# Mutating a minibinder against a ChsH2 OB-fold protein

The target is a ChsH2 C-terminal OB-fold domain-containing protein from Pseudomonadota.

Target sequence: MNILSEADERTSASQRPWRVENGKTVLLAYRYIDDVLLFPPLPATSPLAASTQLVPLTGTPTLYSFTVMHPSPKTGKPPVPLGFADYPEGVRIFCRLIYPDGRRPVIGDALQVRLIEIDDGEIYAFELKERAQS

Starting binder: NYYALVLALVDSDGVIKPYFKFLRADASPEEVKKEKEKLRKSVEKEYRAQHPGKEYTVYNVQEIKN

Backbone model:
Amino acid sequence: MNILSEADERTSASQRPWRVENGKTVLLAYRYIDDVLLFPPLPATSPLAASTQLVPLTGTPTLYSFTVMHPSPKTGKPPVPLGFADYPEGVRIFCRLIYPDGRRPVIGDALQVRLIEIDDGEIYAFELKERAQS
Amino acid sequence: NYYALVLALVDSDGVIKPYFKFLRADASPEEVKKEKEKLRKSVEKEYRAQHPGKEYTVYNVQEIKN
Repeated sequence: MNILSEADERTSASQRPWRVENGKTVLLAYRYIDDVLLFPPLPATSPLAASTQLVPLTGTPTLYSFTVMHPSPKTGKPPVPLGFADYPEGVRIFCRLIYPDGRRPVIGDALQVRLIEIDDGEIYAFELKERAQS
Repeated sequence: NYYALVLALVDSDGVIKPYFKFLRADASPEEVKKEKEKLRKSVEKEYRAQHPGKEYTVYNVQEIKN
């Protein structure tokens, strides 16, 4: 079975992998068989979607690891900080990071979801939640 | 039982596009490696067709085994 083409649609065919409630952005994961969580959710048209359940991720994600992607110097584009964050619900999500200037990422940092405006709309990122250091 | 392979393509504008693939069987480490490479090549081919000349990096972000 090849699900690549459905994954390439991401969430555009059904819904965004988040919702906004009272100014708070909550990511949406899929619970696949038993308690395995996947993110982002599968499109509703996927044959595997019938075996999944949508789960709002209301817990506080914490930084597991981080790295920086460096575009070629000829592009003139800035480095892209990236990281893995662990939700207490049991899913690890790879995402863009937002930290204040001068604040070094620390494994275990509490994070929160922030939407970033881009040319084609909004994307989500993990922002340092309230701490200068953890 | 299955493996869920998760890759993330990050383009030069910092947009992240995740991709999943499920393997049907108790896949060997060698089979998992081959299927990851196959998924990566497929993702790269499609991205290059849609965004000619644009830079990207593909990360192996997770393997999930049930």

All structures and binding outcomes here are computational predictions, and none was measured in an assay.

## Design 1: V10F

Binder Val10, in the first strand, rested against the target's Met69 and Leu82. What V10F produced was much weaker predicted binding, with no reliable pose. A phenyl ring is probably too bulky for the space valine filled. The starting binder was kept.

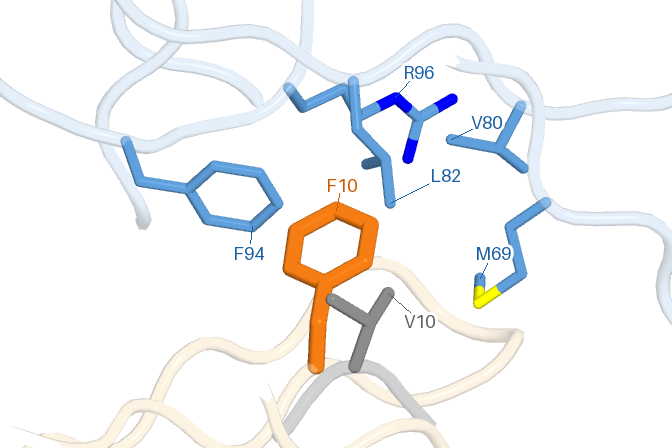
V10F near target Met69, Leu82 and Phe94, with the old side chain gray, the new one orange and target residues blue. Here and below, any dashes link polar atoms that lie close in one sampled model; the text goes by what most predictions agree on, which may be fewer bonds.

## Design 2: D13E/V43L

Binder loop residue Asp13 formed a salt bridge with target Lys77, while Val43, in the helix, had no lasting target contact. The variant was predicted to engage the target less strongly than the starting binder and was dropped. It could not be placed confidently, so contacts cannot explain the loss.

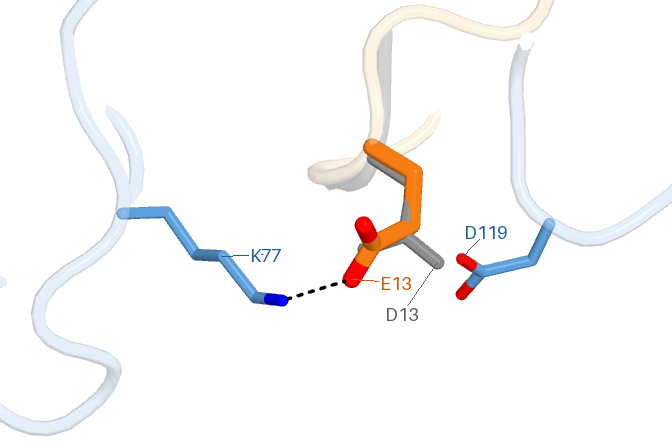
D13E with target Lys77 and Asp119.

## Design 3: Y2K/A4G/D13N/I16E

Binder Tyr2 touched target Tyr32, Ala4 grazed Leu38, Asp13 paired with Lys77, and Ile16 lay against Leu82, Phe94, Cys95 and Arg96. Predicted binding deteriorated, no dependable pose emerged, and the set was discarded. Placing a charge in Ile16's largely nonpolar surroundings may have been costly, though any of the mutations could have contributed.

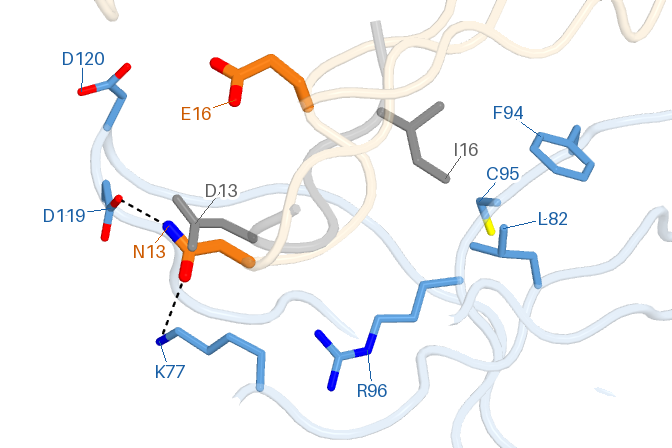
I16E and D13N with target Lys77, Leu82, Phe94, Cys95 and Arg96.

## Design 4: Y2F/S12A/P18F

Binder Tyr2 leaned on target Tyr32, Ser12 hydrogen-bonded to Lys77, and Pro18, in the second strand, met Pro40. What the trio produced was tighter predicted binding, making this the best design so far.

Phe2 kept the contact with target Tyr32, Ala12 gave up the hydrogen bond, and Phe18 reached both Pro40 and Phe94. The added aromatic packing may have helped, but it was not tested alone.

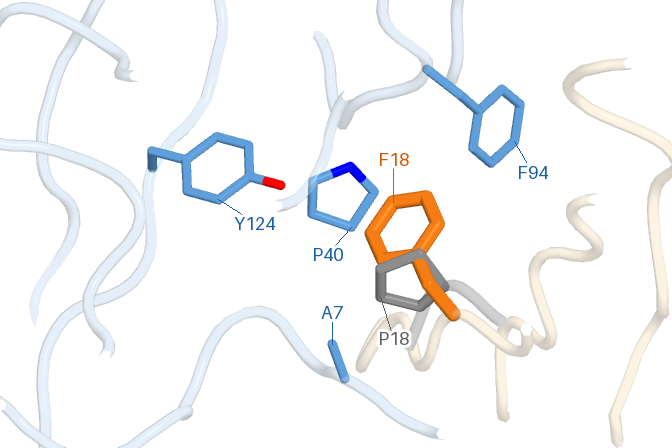
P18F with target Pro40, Phe94 and Tyr124.

## Design 5: F20R

Binder Phe20, in the second strand, lay against target Pro40 and Leu42. The F20R variant was predicted to engage the target more strongly than the best design so far, and replaced it.

Arg20 retained that packing and hydrogen-bonded to the backbone of target Pro40 and Pro41. Arginine probably suits this loop because its long stem covers nonpolar surface while its tip donates hydrogen bonds to carbonyls, which phenylalanine cannot do.

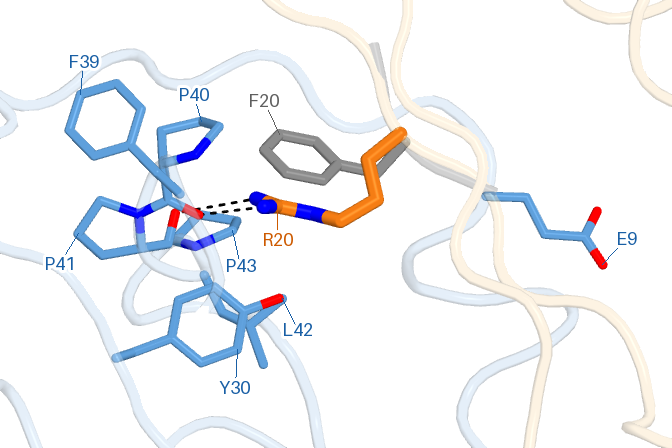
F20R with target Tyr30, Pro40, Pro41 and Leu42.

## Design 6: A4L

Binder Ala4, in the first strand, now made no consistent target contact. Predicted binding after A4L improved, and the mutation was carried forward.

Leu4 reached target Leu38, apparently filling a hydrophobic gap that alanine left open. Binder Phe2 also gained contact with target Ile33, and Arg20 hydrogen-bonded to Tyr30.

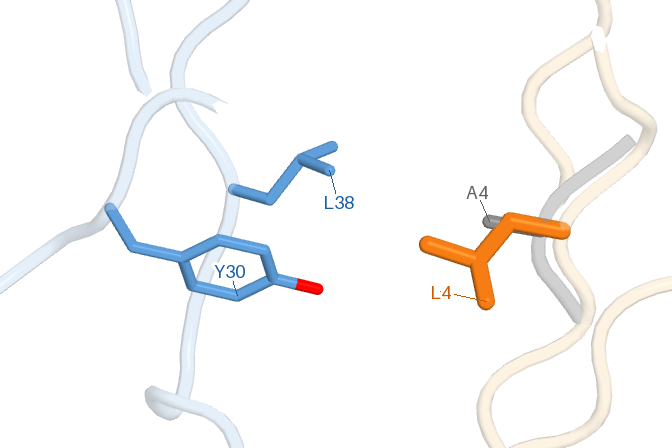
A4L with target Tyr30 and Leu38.

## Design 7: D11I/L23V

Binder Asp11 brushed target Met69, and Leu23 had no regular target partner. What these strand mutations produced was far weaker predicted binding, so neither stayed. The variant lacked a trustworthy pose, and the sparse original contacts do not explain why.

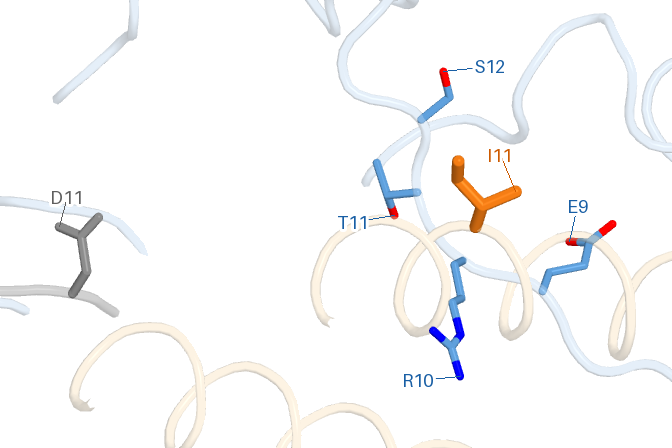
D11I laid onto the earlier design's pose, near target Glu9, Arg10 and Thr11.

## Design 8: N1G/L5I/V6L/R24P

Binder Asn1 skimmed target Ile33, while Leu5, Val6 and Arg24 made no persistent target contacts. The variant was predicted to bind more strongly than the best design so far and took its place.

Gly1 still skimmed target Ile33 and Ile5 stayed out of contact, but Leu6 lightly touched Phe39 and Pro40, and Pro24 met Met1. Binder Asn66 also picked up target Val36. These small additions may have combined to help.

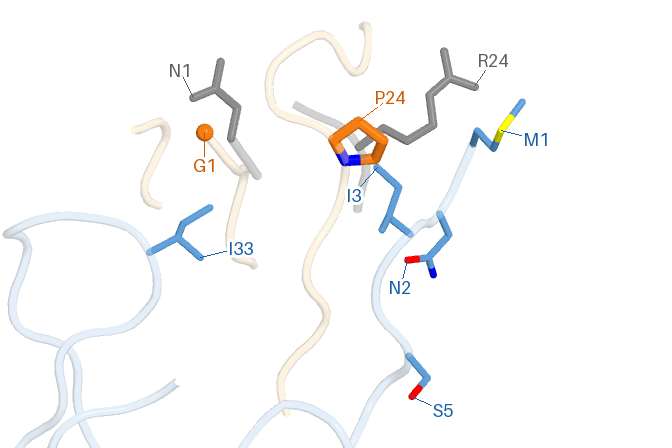
R24P and N1G with target Met1, Asn2 and Ile33.

## Design 9: F22R

Binder Phe22, in the second strand, nestled against target Tyr32 and Leu38. Predicted binding after F22R deteriorated, so phenylalanine stayed.

Arg22 hydrogen-bonded to target Tyr32 and touched Leu48, but the binder shifted and its Phe2 lost target Ile33. The new hydrogen bond seemingly could not replace the ring's packing.

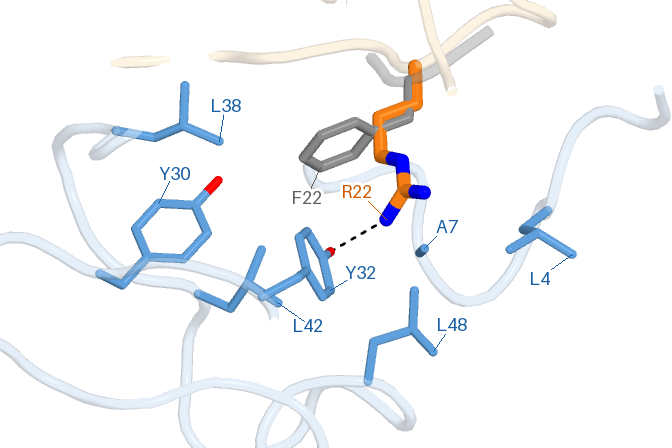
F22R with target Tyr32, Leu38 and Leu48.

## Design 10: F22L

Binder Phe22, still against target Tyr32 and Leu38, became leucine. What F22L produced was weaker predicted binding, and it was set aside.

Leu22 contacted only target Leu48. The pose moved, and binder Phe2 and Leu4 both lost target Leu38. Together with F22R, this suggests that the site needs a ring's shape as well as hydrophobicity.

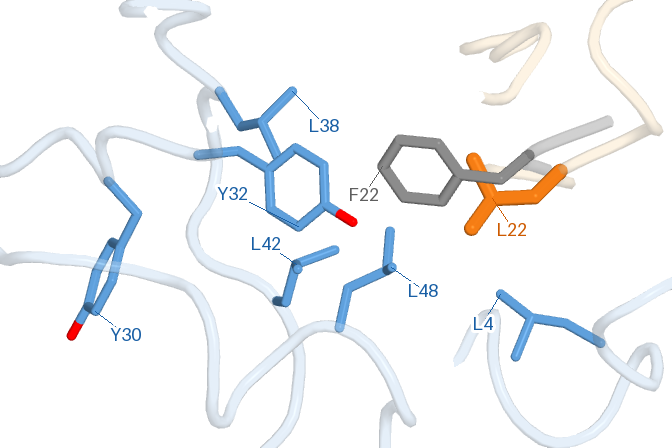
F22L with target Tyr32, Leu38 and Leu48.

## Design 11: P24L/E46Q/T57S

Binder Pro24 touched target Met1, Glu46 sat near the like-charged Glu9, and Thr57 contacted Met69. The variant was predicted to engage the target less strongly than the best design so far and was not kept.

Leu24 met target Asn2, Gln46 hydrogen-bonded to Glu9, and Ser57 stayed against Met69. However, binder Phe2 lost target Ile33 and Leu38, and Arg20 lost its bond to Tyr30. Those losses may have outweighed the relief of charge repulsion.

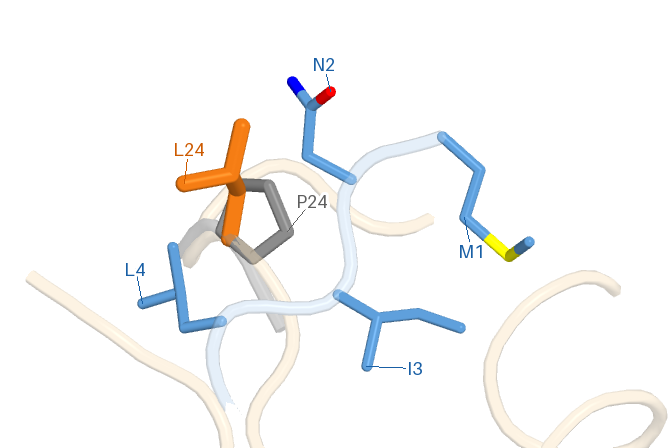
P24L with target Met1 and Asn2.

## Design 12: D13N/N66T

Binder Asp13 had a salt bridge to target Lys77 and a backbone hydrogen bond with Arg96. The terminal Asn66 hydrogen-bonded to target Asp34 and touched Val36. Predicted binding improved, and both mutations entered the best design so far.

Asn13 hydrogen-bonded to target Lys77 and lay against it, keeping the Arg96 bond. Thr66 preserved the old contacts and fitted more closely against Asp34. The salt bridge appeared dispensable, but D13N had also been part of the unsuccessful Design 3 and cannot take sole credit.

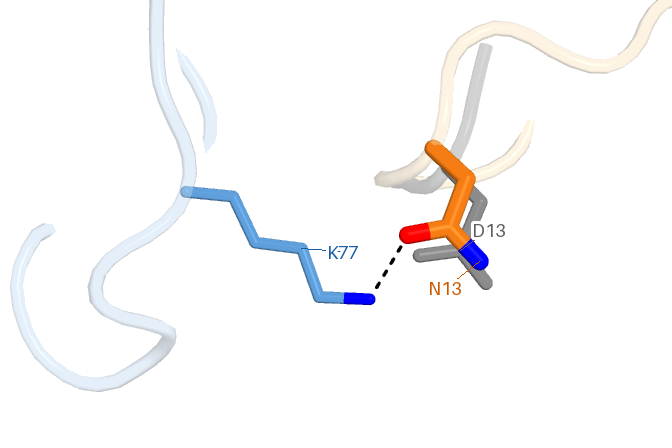
D13N with target Lys77.

## Design 13: G14K/R20D/E46D

Binder Gly14 lightly touched target Val80 and Arg96, and Glu46 remained near Glu9. Arg20 had by now added a salt bridge with target Asp8 to its bonds with Tyr30, Pro40 and Pro41. What these mutations produced was much weaker predicted binding, and they were rejected.

The pose shifted. Lys14 pressed against the like-charged target Arg96, Asp20 touched only Pro43, and Asp46 had no stable partner. Both charge repulsion and the loss of arginine's network probably hurt.

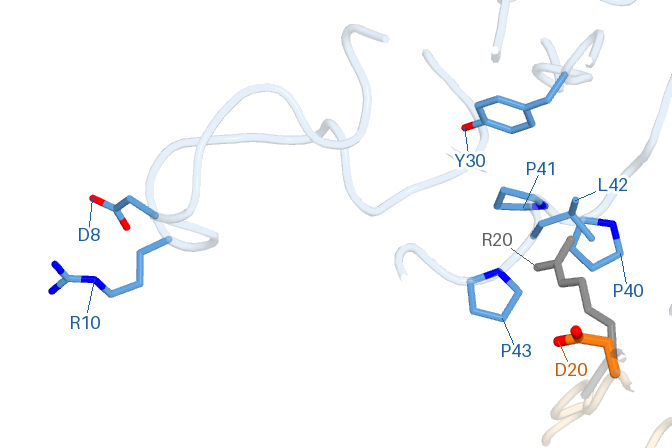
R20D with target Asp8, Tyr30, Pro40, Pro41 and Pro43.

## Design 14: F18Q/R20F/F22R

Binder Phe18 contacted target Pro40 and Phe94, Arg20 held its polar network, and Phe22 now lay against Tyr32 and Leu48. The variant was predicted to bind less strongly than the best design so far and was dropped.

In a shifted pose, Gln18 hydrogen-bonded to the backbone of target Phe94, Phe20 made only nonpolar contacts, and Arg22 touched just Leu48. The loss fits the earlier single mutations, which favored Arg20 and Phe22.

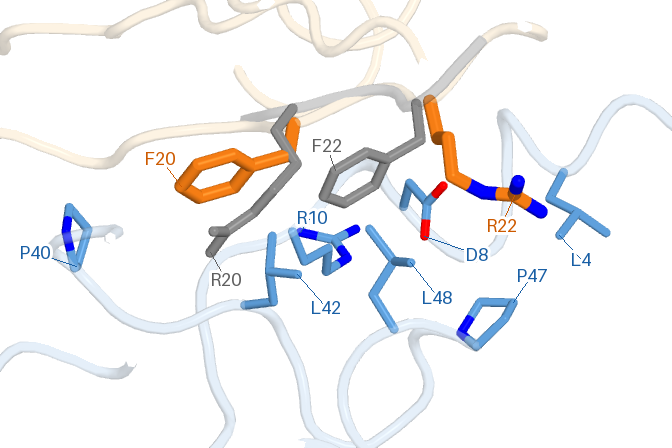
R20F and F22R with target Asp8, Pro40, Leu42 and Leu48.

## Design 15: N13V/F18Y/L23I/E55F

Binder Asn13 bonded to target Lys77, Phe18 met Pro40 and Phe94, Leu23 grazed Ile3 and Leu4, and loop residue Glu55 hydrogen-bonded to Ser72. Predicted binding deteriorated sharply, and nothing was carried forward.

Tyr18 gained hydrogen bonds to target Tyr124 and the Phe94 backbone, while Ile23 lost contact. Val13 let go of target Lys77, and Phe55 lay against Met69, Pro71 and Ser72 without hydrogen bonding. Losing those polar links may have outweighed the gains.

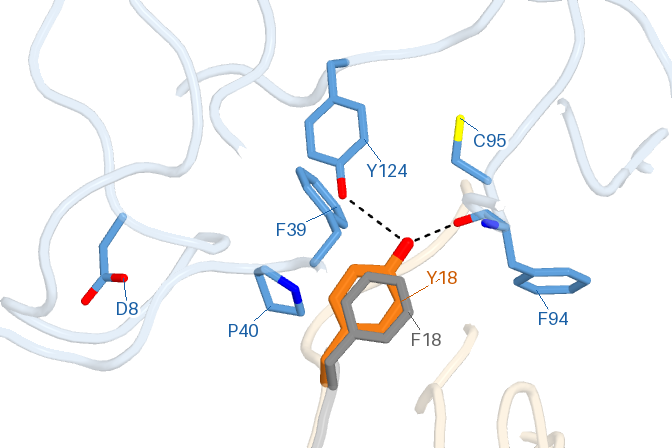
F18Y with target Phe39, Pro40, Phe94 and Tyr124.

## Design 16: G14W/T66A

Binder Gly14 sat close to target Val80 and Arg96, and Thr66 engaged Asp34 and Val36. What this pair produced was far weaker predicted binding with no credible pose, so it was discarded. Tryptophan may not fit where glycine did, although alanine also removed the threonine hydroxyl.

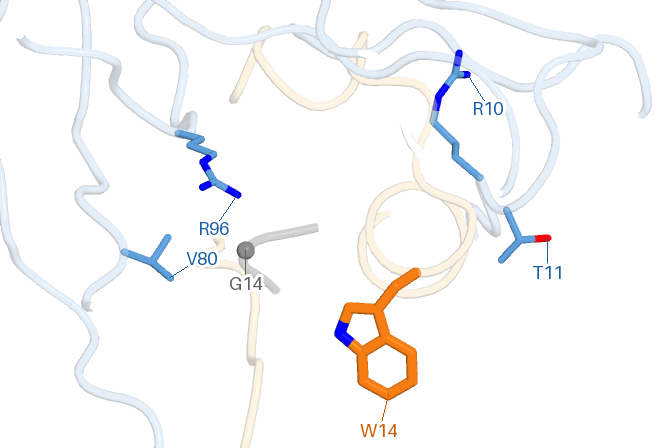
G14W laid onto the earlier design's pose, near target Val80 and Arg96.

## Design 17: G1A/F18M/E55K

Binder Gly1 brushed target Ile33 and Asp34, Phe18 contacted Pro40 and Phe94, and Glu55 bonded to Ser72. The variant was predicted to engage the target far less strongly than the best design so far and was rejected.

Ala1 made only glancing contacts, Met18 lost target Phe94, and Lys55 touched Ser72 without hydrogen bonding. Either loss could have mattered.

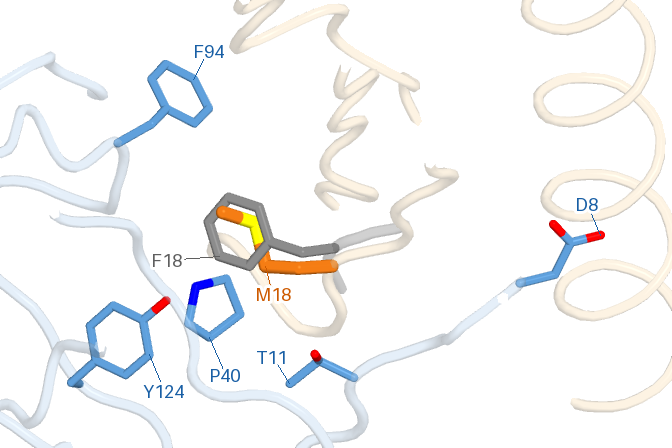
F18M with target Pro40, Phe94 and Tyr124.

## What this target wants from a binder

Design 12 was the overall best, with a confidently modelled interface and much stronger predicted binding than the start. It carried N1G/Y2F/A4L/L5I/V6L/S12A/D13N/P18F/F20R/R24P/N66T.

Final binder: GFYLILLALVDANGVIKFYRKFLPADASPEEVKKEKEKLRKSVEKEYRAQHPGKEYTVYNVQEIKT

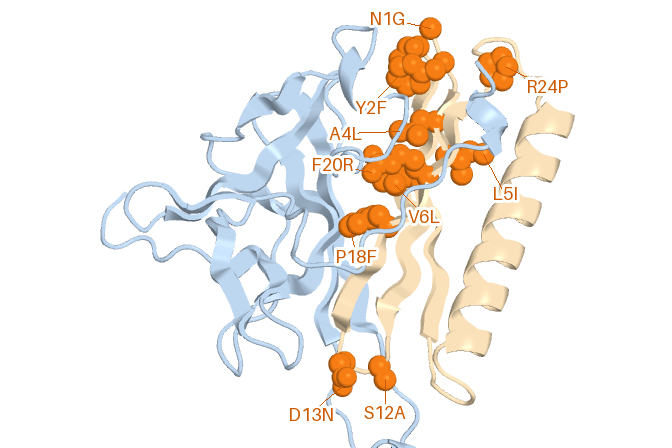
The final complex, with the target pale blue, the binder pale orange and side chains that differ from the start as orange spheres.

The predictions favor a binder whose strands cover two hydrophobic patches. Binder Ala8, Val10, Ile16, Phe18, Tyr59 and Val61 covered the target surface around Leu82, Phe84 and Phe94, while Phe2, Leu4 and Phe22 covered the area around Tyr32, Leu38 and Leu48. Single mutations supported a compact side chain at position 10, leucine at 4 and an aromatic ring at 22. They also supported arginine at 20, which bonded to the target's Pro40 and Pro41 backbone and, in the final model, to Asp8 and Tyr30.

Less certainly, because they changed only alongside other positions, the predictions favor glycine at 14, phenylalanine at 18 and hydrogen-bonding side chains at the edges: binder Asn13 for target Lys77, Glu55 for Ser72 and Thr66 for Asp34. They argue against bulk at 10 or 14, negative charge at 16 or 20, and giving up the Phe22 ring, even for a new hydrogen bond.